Mutating an antibody against the Brassica protein BnaC03g49230D

The target is BnaC03g49230D from Brassica, or possibly one domain of it, and the binder is an antibody Fv. All structures and outcomes here are computed predictions, and none comes from an assay.

Target sequence: MGANINWKKHVWNLDCAPKVKHFSWKVLKRALPVGERLVERHINADPKCKRCGENESITHLLFHCQFAQKVWLLAPFVTDVDFRGIIDLLASWPSLCSQKCSPPTGISSGALFPWILWVLWKARNKFVFEGFSATPEDTLSSAIGLAREWSTSSKPDQMQLGAKMLMLQD

Starting design: VH: QVQLQQSGAELVKPGASVKISCKASGVDFTEGDMNWVKQRPGKGLEWIGQIDPDNGYTNYNGKFKGKATLTADKSSSTAYMQLSSLSSEDSAVYFCARESDESEPFALAYWGQGTSVTVSS VL: DIQMTQTTSSLSASLGDRVTISCRASQDIDKDLNWYQQKPDGTVKLLIYYASTLQSGVPSRFSGSGSGTDYSLTISNLEQEDIATYFCQQDEDYPLTFGGGTKLEIK

This is the structural model for those sequences.
């Protein structure tokens, strides 16, 4: 048990909404009710991913499924990270927390990836429970929008100062 | 057959502390958090907070920080909530509740029977 | 905090009726909405999660609908055992918050 994850640093101090932090915790604890999990618990359920028919593990849902791969491929990270190569999520998590976004996004290091995980989960649920097929492009756009909205909400004084200065300049 | 068995009703004086237990069975105690909910007559339900029984990490509703303290004992599969500096506003029924592995991971699928706490002068 | 409002605190209906209980969130909660039943003896159980998905073991006469800020629980063919208080609850953001409840009584 020596190489335990640093829960405070890598989960609870993530720059995202509290629910997304708790979701990240459930991802790392393998506590999401995906198909593989239900079979491991001896629940009579189909273990297959509804999108592609492969076994629905947490890492498949979030990284290996063709839908997830497309979302990660589109994501505006500075370095070209191979998310398809993630096998041990606990071992890979610190690297995810350190991923830098491309400058035009305005999103700080480690602040986008938790939102991507969140929107992949939301899109999977909409597909499974509602039959709604989101596109990878719209799914990523949602993550970026949520990340920027969260950042703006956490710094309201800077936004008000900027607007005031624009008004003064005419 | 998941069961959450709570300790019995408490009659306590103002200013005292009380500790309520919630014993889980039929589920892996460490593979989910335990939630606590307060119900006062006419006030509905209020979420107090949650604890990860595996590592003791807690997340509190800000209204209950300083009032409630959540702990867990893995060896007995039991979660605890201590309420301190009791006043009449703390008179309520308190529930423990837990998510299901079979449903939405944040929905509270399993509930204890509730523990009545009465604070009387 | 996200506030959940059930404007109807009490509702009376006859056996066999179709009953609808409303719930409104103070902001969009993207179907992260659950429904609970509290029987008169105080026991609580989950009925519906993600706005419209029935929990295992819940009778099909219960259904949920809604999106955005407006949600509802419908009970078709009302039975005596449905006497209870019904609570909506959002799990979109912390703190988790509940509606004030709607007490259902049989005439």
């Amino acid at each position: 048990m020596g190489a335990n994850i640093n829960w405070k640093k890598h989960v609870w101090n993530l720059d995202c909404a509290p629910k997304v932090k708790h979701f990240s915790w459930k991802v790392l604890k393998r506590a999401l009710p995906v198909g593989e999990r239900l079979v491991e618990r001896h629940i009579n359920a189909d273990p297959k991913c509804k999108r592609c028919g492969e076994n629905e593990s947490i890492t498949h849902l979030l990284f290996h499924c063709q839908f997830a791969q497309k979302v990660w491929l589109l994501a505006p990270f500075v370095t070209d990270v191979d998310f398809r190569g993630i096998i041990d999520l606990l071992a890979s998590w610190p690297s995810l927390c350190s991923q830098k976004c491309s400058p035009p996004t305005g999103i700080s290091s480690g602040a986008l990836f938790p939102w991507i995980l969140w929107v992949l989960w939301k899109a999977r649920n909409k597909f499974v429970f509602e039959g709604f097929s989101a596109t990878p492009e719209d799914t990523l756009s949602s993550a970026i929008g949520l990340a920027r909205e969260w950042s703006t909400s956490s710094k309201p004084d800077q936004m008000q100062l900027g607007a005031k200065m624009l008004m003064l300049q005419d | 057959q998941v069961q959450l068995q709570q300790s019995g009703a408490e009659l306590v004086k103002p200013g005292a502390s009380v500790k309520i237990s919630c014993k889980a069975s039929g589920v892996d105690f460490t593979e989910g958090d335990m939630n606590w909910v307060k119900q006062r007559p006419g006030k509905g339900l209020e979420w107090i907070g949650q604890i990860d029984p595996d590592n003791g990490y807690t997340n509190y509703n800000g209204k209950f920080k300083g009032k409630a303290t959540l702990t867990a004992d893995k060896s007995s599969s039991t979660a605890y909530m201590q309420l301190s500096s009791l006043s009449s506003e703390d008179s309520a029924v308190y529930f423990c509740a837990r998510e299901s592995d079979e449903s939405e991971p944040f929905a509270l699928a399993y509930w204890g029977q509730g523990t009545s706490v009465t604070v009387s002068s | 905090d996200i506030q959940m409002t059930q404007t109807t605190s009490s509702l009376s209906a006859s056996l066999g009726d179709r009953v609808t209980i409303s719930c409104r969130a103070s902001q969009d909660i993207d179907k992260d909405l659950n429904w609970y039943q509290q029987k008169p003896d105080g026991t609580v159980k989950l009925l519906i999660y993600y706005a419209s998905t029935l929990q295992s073991g819940v009778p099909s006469r219960f259904s949920g609908s809604g999106s955005g800020t407006d949600y509802s629980l419908t009970i078709s063919n009302l039975e005596q055992e449905d006497i209870a208080t019904y609570f909506c609850q959002q799990d979109e953001d912390y703190p988790l918050t509940f509606g004030g409840g709607t007490k259902l009584e049989i005439k």

Numbering runs sequentially along each chain. Binder residues are marked heavy or light, and all others belong to the target.

The starting design lays acidic loops against a largely helical, positively charged surface. Heavy Asp52 and Asp54 pair with Lys29, heavy Glu99 with Lys26, and light Asp30 and Asp32 with Lys122. Between them, the third heavy loop rests heavy Pro105 on Trp121 and heavy Phe106 on His22 and Phe23. This design is the current lead until a variant beats it.

Problem: In the computational model, does heavy Y57M/light Y94F tighten or loosen the complex?

Solution: It loosens it. Heavy Tyr57, in the second heavy loop, lies against Trp12. Light Tyr94, in the third light loop, covers Pro18 and Lys19 and hydrogen bonds to His22. The mutations remove one ring and the other's hydroxyl. The variant has no reliable pose, and either loss could be responsible.

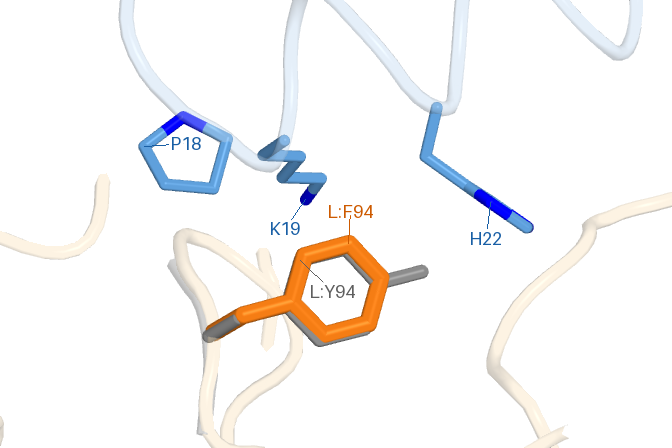
Light Y94F is laid onto the earlier pose near Pro18, Lys19 and His22, with the old side chain gray, the new one orange and target residues blue. Each close-up shows one of several predicted models, with close polar atoms joined by dashes; the text follows the consensus of the predictions, so the two can differ.

Problem: Is light D32E/Y50T predicted to bind less well than the current lead?

Solution: Yes, less well. Light Asp32, in the first light loop, forms salt bridges with Lys19 and Lys122, while light Tyr50, in the second, contacts Phe129 and Glu130. Glutamate keeps the charge but extends it, and threonine offers much less surface than tyrosine. Both are plausible costs, though the model cannot place this variant with confidence.

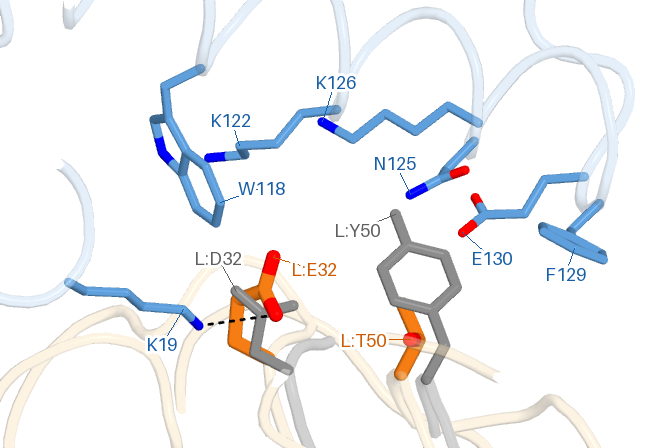
Light D32E/Y50T is shown with Lys19, Lys122, Phe129 and Glu130.

Problem: I'm deciding whether to order heavy D33S/E99Y. Is it expected to bind better or worse than the current lead?

Solution: Worse. Heavy Asp33, in the first heavy loop, hydrogen bonds to His22 and touches Trp25, and heavy Glu99 pairs with Lys26. Removing both charges may weaken the attraction to this helix, or tyrosine may crowd it. The pose is too uncertain to tell.

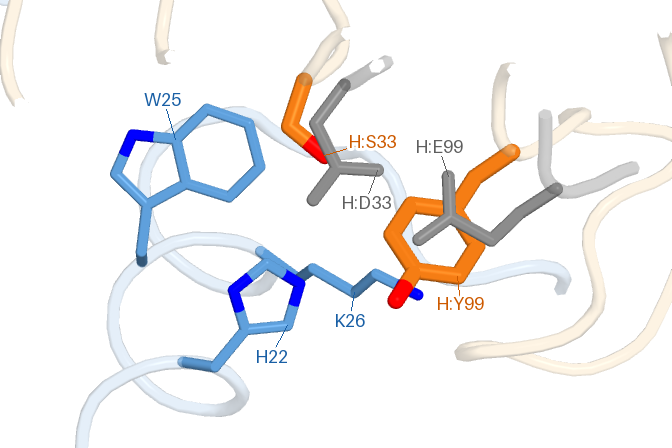
Heavy D33S/E99Y is shown with His22, Trp25 and Lys26.

Problem: Does light D32L/E92I tighten or loosen the modelled complex?

Solution: It loosens it, leaving no dependable pose. Light Asp32 loses the charge behind its salt bridges, as does light Glu92, which only grazes Lys19, Trp118 and Lys122. Hydrocarbon side chains probably make poor replacements beside these lysines.

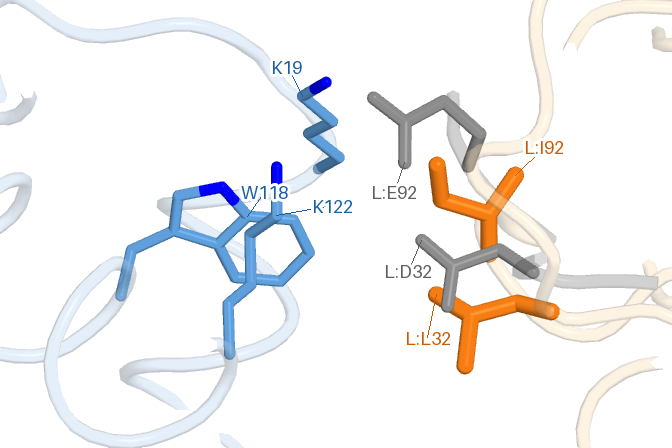
Light D32L/E92I is shown with Lys19, Trp118 and Lys122.

Problem: Is heavy E31Y/Q50S predicted to bind less well than the current lead?

Solution: Yes. Heavy Glu31, in the first heavy loop, pairs with Arg37 and Arg41, and heavy Gln50, in the second, just brushes His22. Tyrosine cannot form salt bridges and serine has less reach, but without a trustworthy pose the cause stays open.

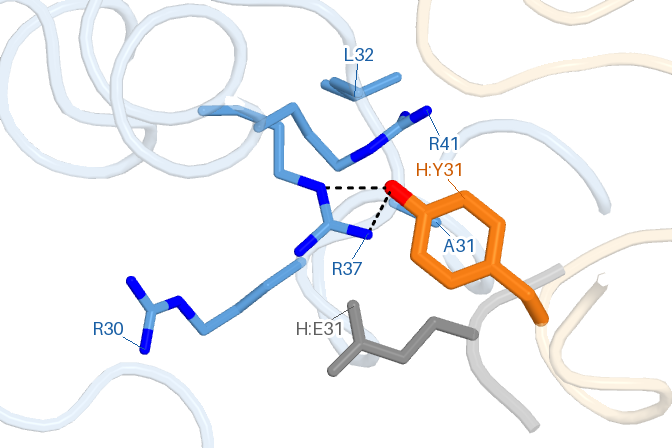
Heavy E31Y is shown near Arg30, Arg37 and Arg41.

Problem: Suppose I order heavy E104L/light L96Y. Should I expect better or worse binding than the current lead?

Solution: Far better, by prediction, and both mutations carry forward. Heavy Glu104, in the third heavy loop, hardly reaches Trp121 and Asn125, whereas leucine nestles against both and Phe129. Light Leu96 makes no lasting contact, and tyrosine there only skims Lys19. The gain survives the loss of salt bridges from heavy Glu31 to Arg41 and heavy Asp101 to Arg37. Covering an aromatic patch with a nonpolar side chain is a likely explanation, although the mutations are not tested separately.

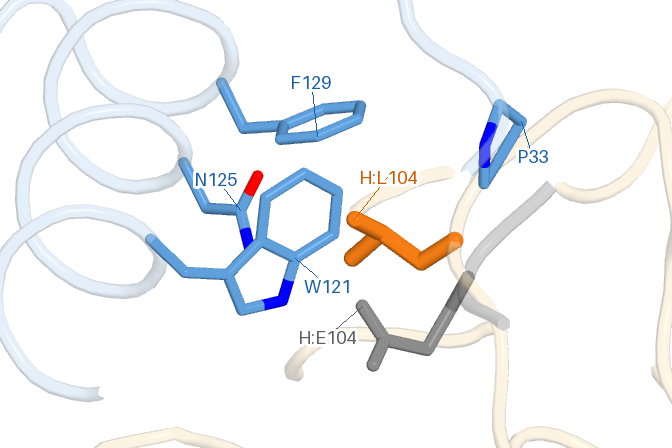
Heavy E104L is shown with Pro33, Trp121, Asn125 and Phe129.

Problem: In the model, does light D32N/Y49F tighten or loosen the complex?

Solution: It loosens it. Light Asp32 pairs with Lys122, which the neutral asparagine scarcely touches. Light Tyr49, a framework residue, leans on Phe129, and phenylalanine fails to keep that contact. Each small chemical change costs an interaction, so both may contribute.

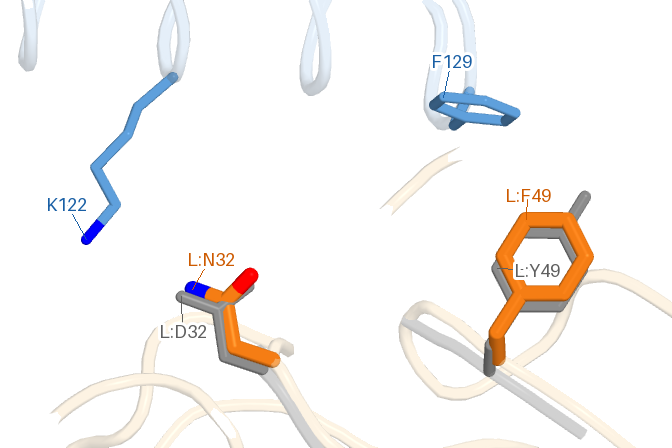
Light D32N/Y49F is shown with Lys122 and Phe129.

Problem: Is heavy D33H/light Y50W predicted to bind less well than the current lead?

Solution: Yes, much less well. In the current lead, heavy Asp33 bonds to His22 and Lys26, while light Tyr50 lies along Lys126, Phe129 and Glu130, hydrogen bonding to the last. Both replacements are bulkier and might not fit, but no credible pose emerges to confirm that.

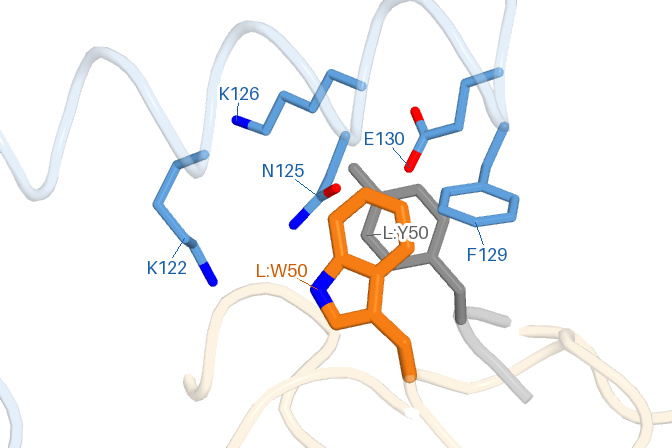
Light Y50W is shown with Lys126, Phe129 and Glu130.

Problem: I'm considering ordering heavy E31R. Is its predicted binding better or worse than the current lead's?

Solution: Neither; it is about the same, and the current lead stays. The salt bridge from heavy Glu31 to Arg37 gives way to two positive charges close together, while light Tyr94 gains contact with His22. Tolerance of a reversed charge suggests that this bridge contributes little.

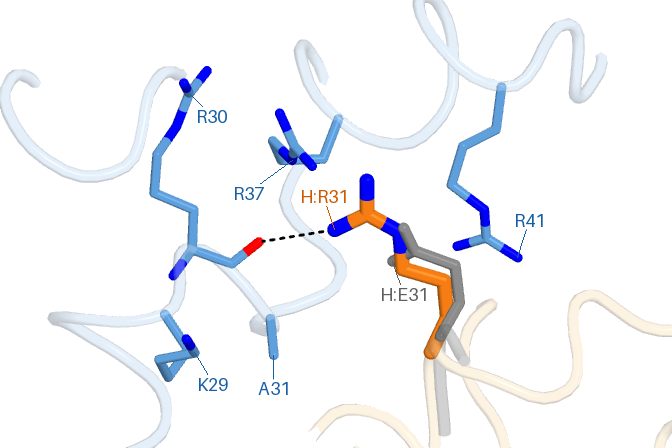
Heavy E31R is shown near Arg30, Arg37 and Arg41.

Problem: Does heavy F106L/light Y50D tighten or loosen the computed complex?

Solution: It loosens it greatly, and the pose becomes unreliable. Heavy Phe106 rests against Lys19 and Lys26, and light Tyr50 against Phe129 and its neighbours. Both rings disappear, and aspartate brings a negative charge toward Glu130. Lost packing and repulsion are both possible causes.

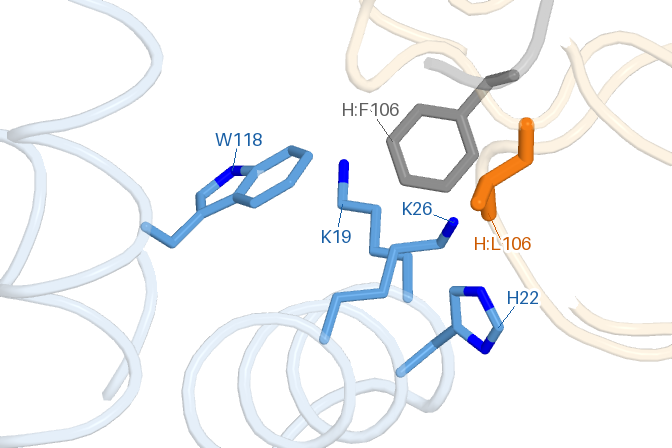
Heavy F106L is shown with Lys19, His22, Lys26 and Trp118.

Problem: Is light D30K predicted to bind less well than the current lead?

Solution: Yes, by a wide margin. Light Asp30, in the first light loop, forms salt bridges with Lys122 and Lys126, whereas lysine holds no stable target contact. This single mutation ties the drop to one position, most likely because repulsion replaces attraction.

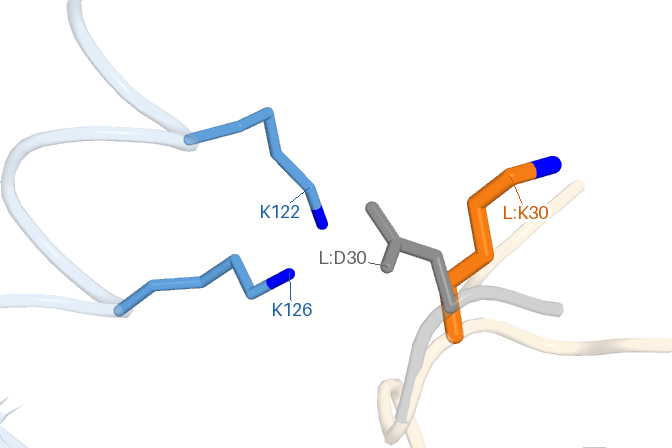
Light D30K is shown with Lys122 and Lys126.

Problem: If I order heavy D33A, is it expected to bind better or worse than the current lead?

Solution: About the same, so it is not kept. Alanine gives up heavy Asp33's bonds to His22 and Lys26 and merely grazes His22. However, heavy Glu99 now hydrogen bonds to His22 and heavy Glu31 to Lys26, which may compensate. Losing this aspartate is therefore unlikely by itself to explain the earlier rounds that replace it.

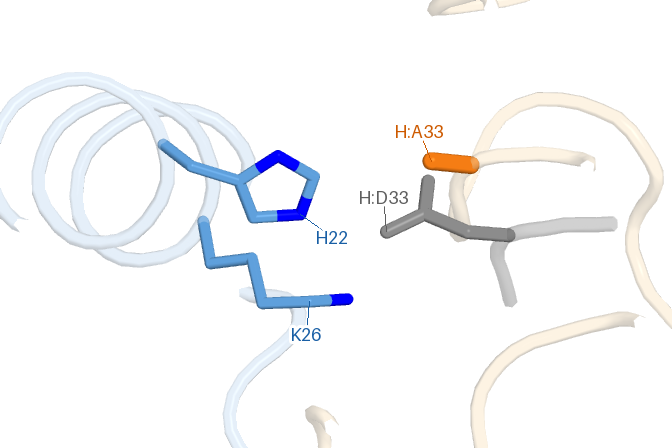
Heavy D33A is shown with His22 and Lys26.

Problem: In the model, does heavy L104T/light D91L tighten or loosen the complex?

Solution: It loosens it sharply. Heavy Leu104 covers Trp121, Asn125 and Phe129, a job that seems ill suited to the smaller, more polar threonine. Light Asp91, in the third light loop, makes a backbone hydrogen bond with Lys19, which leucine might disturb. No firm pose is found, and the two effects cannot be separated.

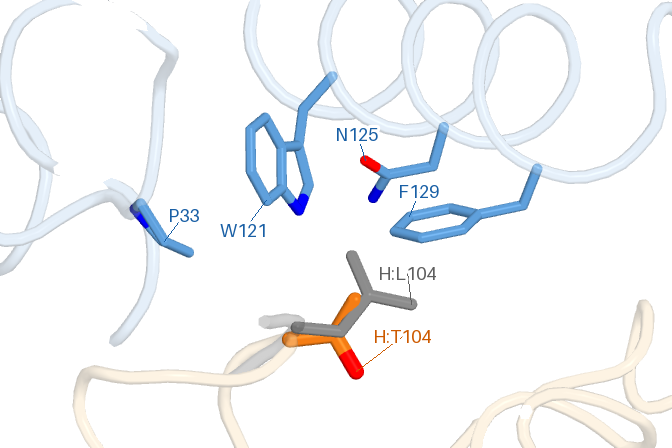
Heavy L104T is shown with Pro33, Trp121, Asn125 and Phe129.

Problem: Is heavy P105F predicted to bind less well than the current lead?

Solution: No, it binds better in the model and becomes the current lead. Heavy Pro105 touches Lys26, Pro33 and Trp121. Phenylalanine spreads over Trp121, Asn125 and Phe129 and makes a backbone hydrogen bond with Lys26. The pose shifts, adding backbone hydrogen bonds between the first heavy loop and Lys29 and Arg30. A large ring probably suits the aromatic patch, and removing proline may also let the loop adjust.

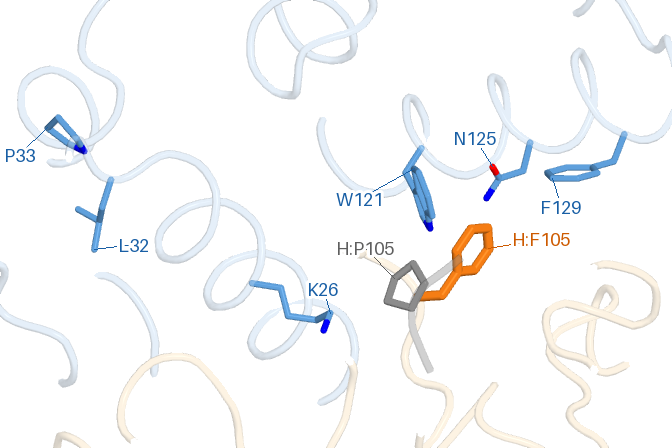
Heavy P105F is shown with Lys26, Trp121, Asn125 and Phe129.

Problem: I'm weighing an order for light D91K. Is its predicted binding better or worse than the current lead's?

Solution: Worse. Light Asp91's backbone hydrogen bond with Lys19 disappears, and the new lysine finds no lasting partner. The pose moves, and gains such as a salt bridge from heavy Asp52 to Lys29 do not make up the difference. A backbone bond needs no particular side chain, but a positive charge near Lys19 may push the loop away.

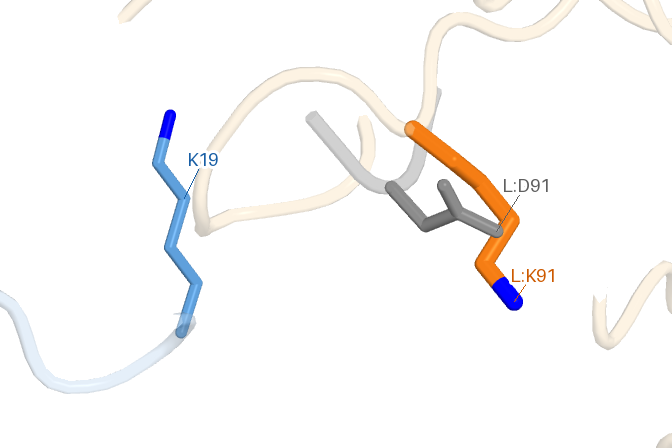
Light D91K is shown with Lys19.

Problem: Does heavy E31R/S100D tighten or loosen the modelled complex?

Solution: It tightens it, and both mutations are kept. Heavy Glu31 bonds to Arg30 and Arg41. Arginine instead hydrogen bonds to the backbone of Lys29 and Leu32 and lies against Val34, despite the like charge of nearby Arg30. Heavy Ser100 has a backbone hydrogen bond with Arg30, while aspartate there only brushes Lys26. The pose shifts, and heavy Asp52 pairs with Lys29 again. Arginine's reach may help, but heavy E31R alone makes no predicted difference on an earlier lead, so it cannot take sole credit.

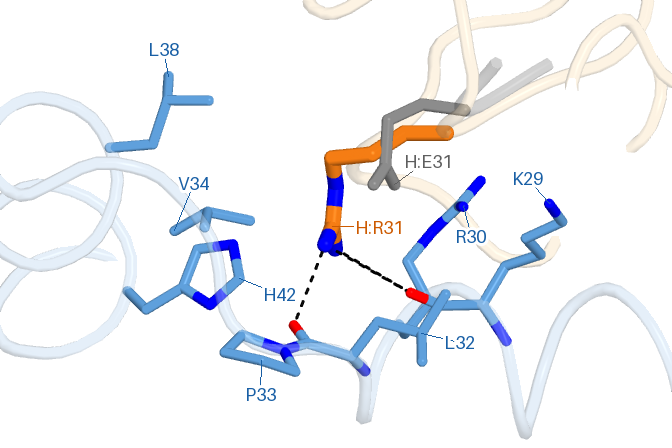
Heavy E31R is shown with Lys29, Arg30, Leu32 and Val34.

This last variant, heavy E31R/S100D/E104L/P105F with light L96Y, is the best overall. It is predicted to bind far better than the starting design, with a confidently modelled interface.

Final design: VH: QVQLQQSGAELVKPGASVKISCKASGVDFTRGDMNWVKQRPGKGLEWIGQIDPDNGYTNYNGKFKGKATLTADKSSSTAYMQLSSLSSEDSAVYFCAREDDESLFFALAYWGQGTSVTVSS VL: DIQMTQTTSSLSASLGDRVTISCRASQDIDKDLNWYQQKPDGTVKLLIYYASTLQSGVPSRFSGSGSGTDYSLTISNLEQEDIATYFCQQDEDYPYTFGGGTKLEIK

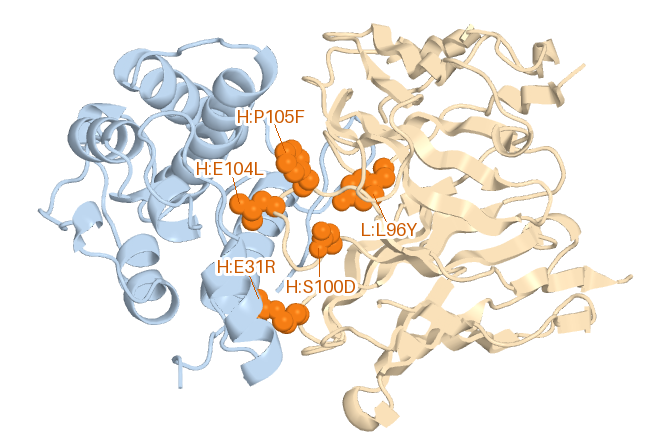
The final complex is shown with the target pale blue, the binder pale orange and side chains that differ from the start as orange spheres.

The predictions favor a nonpolar third heavy loop flanked by well-placed acids. In the final pose, heavy Phe105 covers Trp121, Asn125 and Phe129, heavy Leu104 has moved onto Phe23, Lys26, Val27 and Trp121, and heavy Phe106 lies along the helix bearing His22. The clearest support for acids is at light Asp30, facing Lys122 and Lys126, and light Asp91, near Lys19. Light Asp32, light Tyr50, light Tyr94 and heavy Glu99 also look worth keeping, though they are only changed in paired mutations, while heavy Asp52 and Asp54 hold Lys29 and go untested. There is more freedom at heavy 31, which accepts arginine, and heavy 33, which accepts alanine. The predictions argue against placing lysine opposite the target's lysines and, less directly, against stripping the interface of its rings or shrinking heavy Leu104 to a polar residue.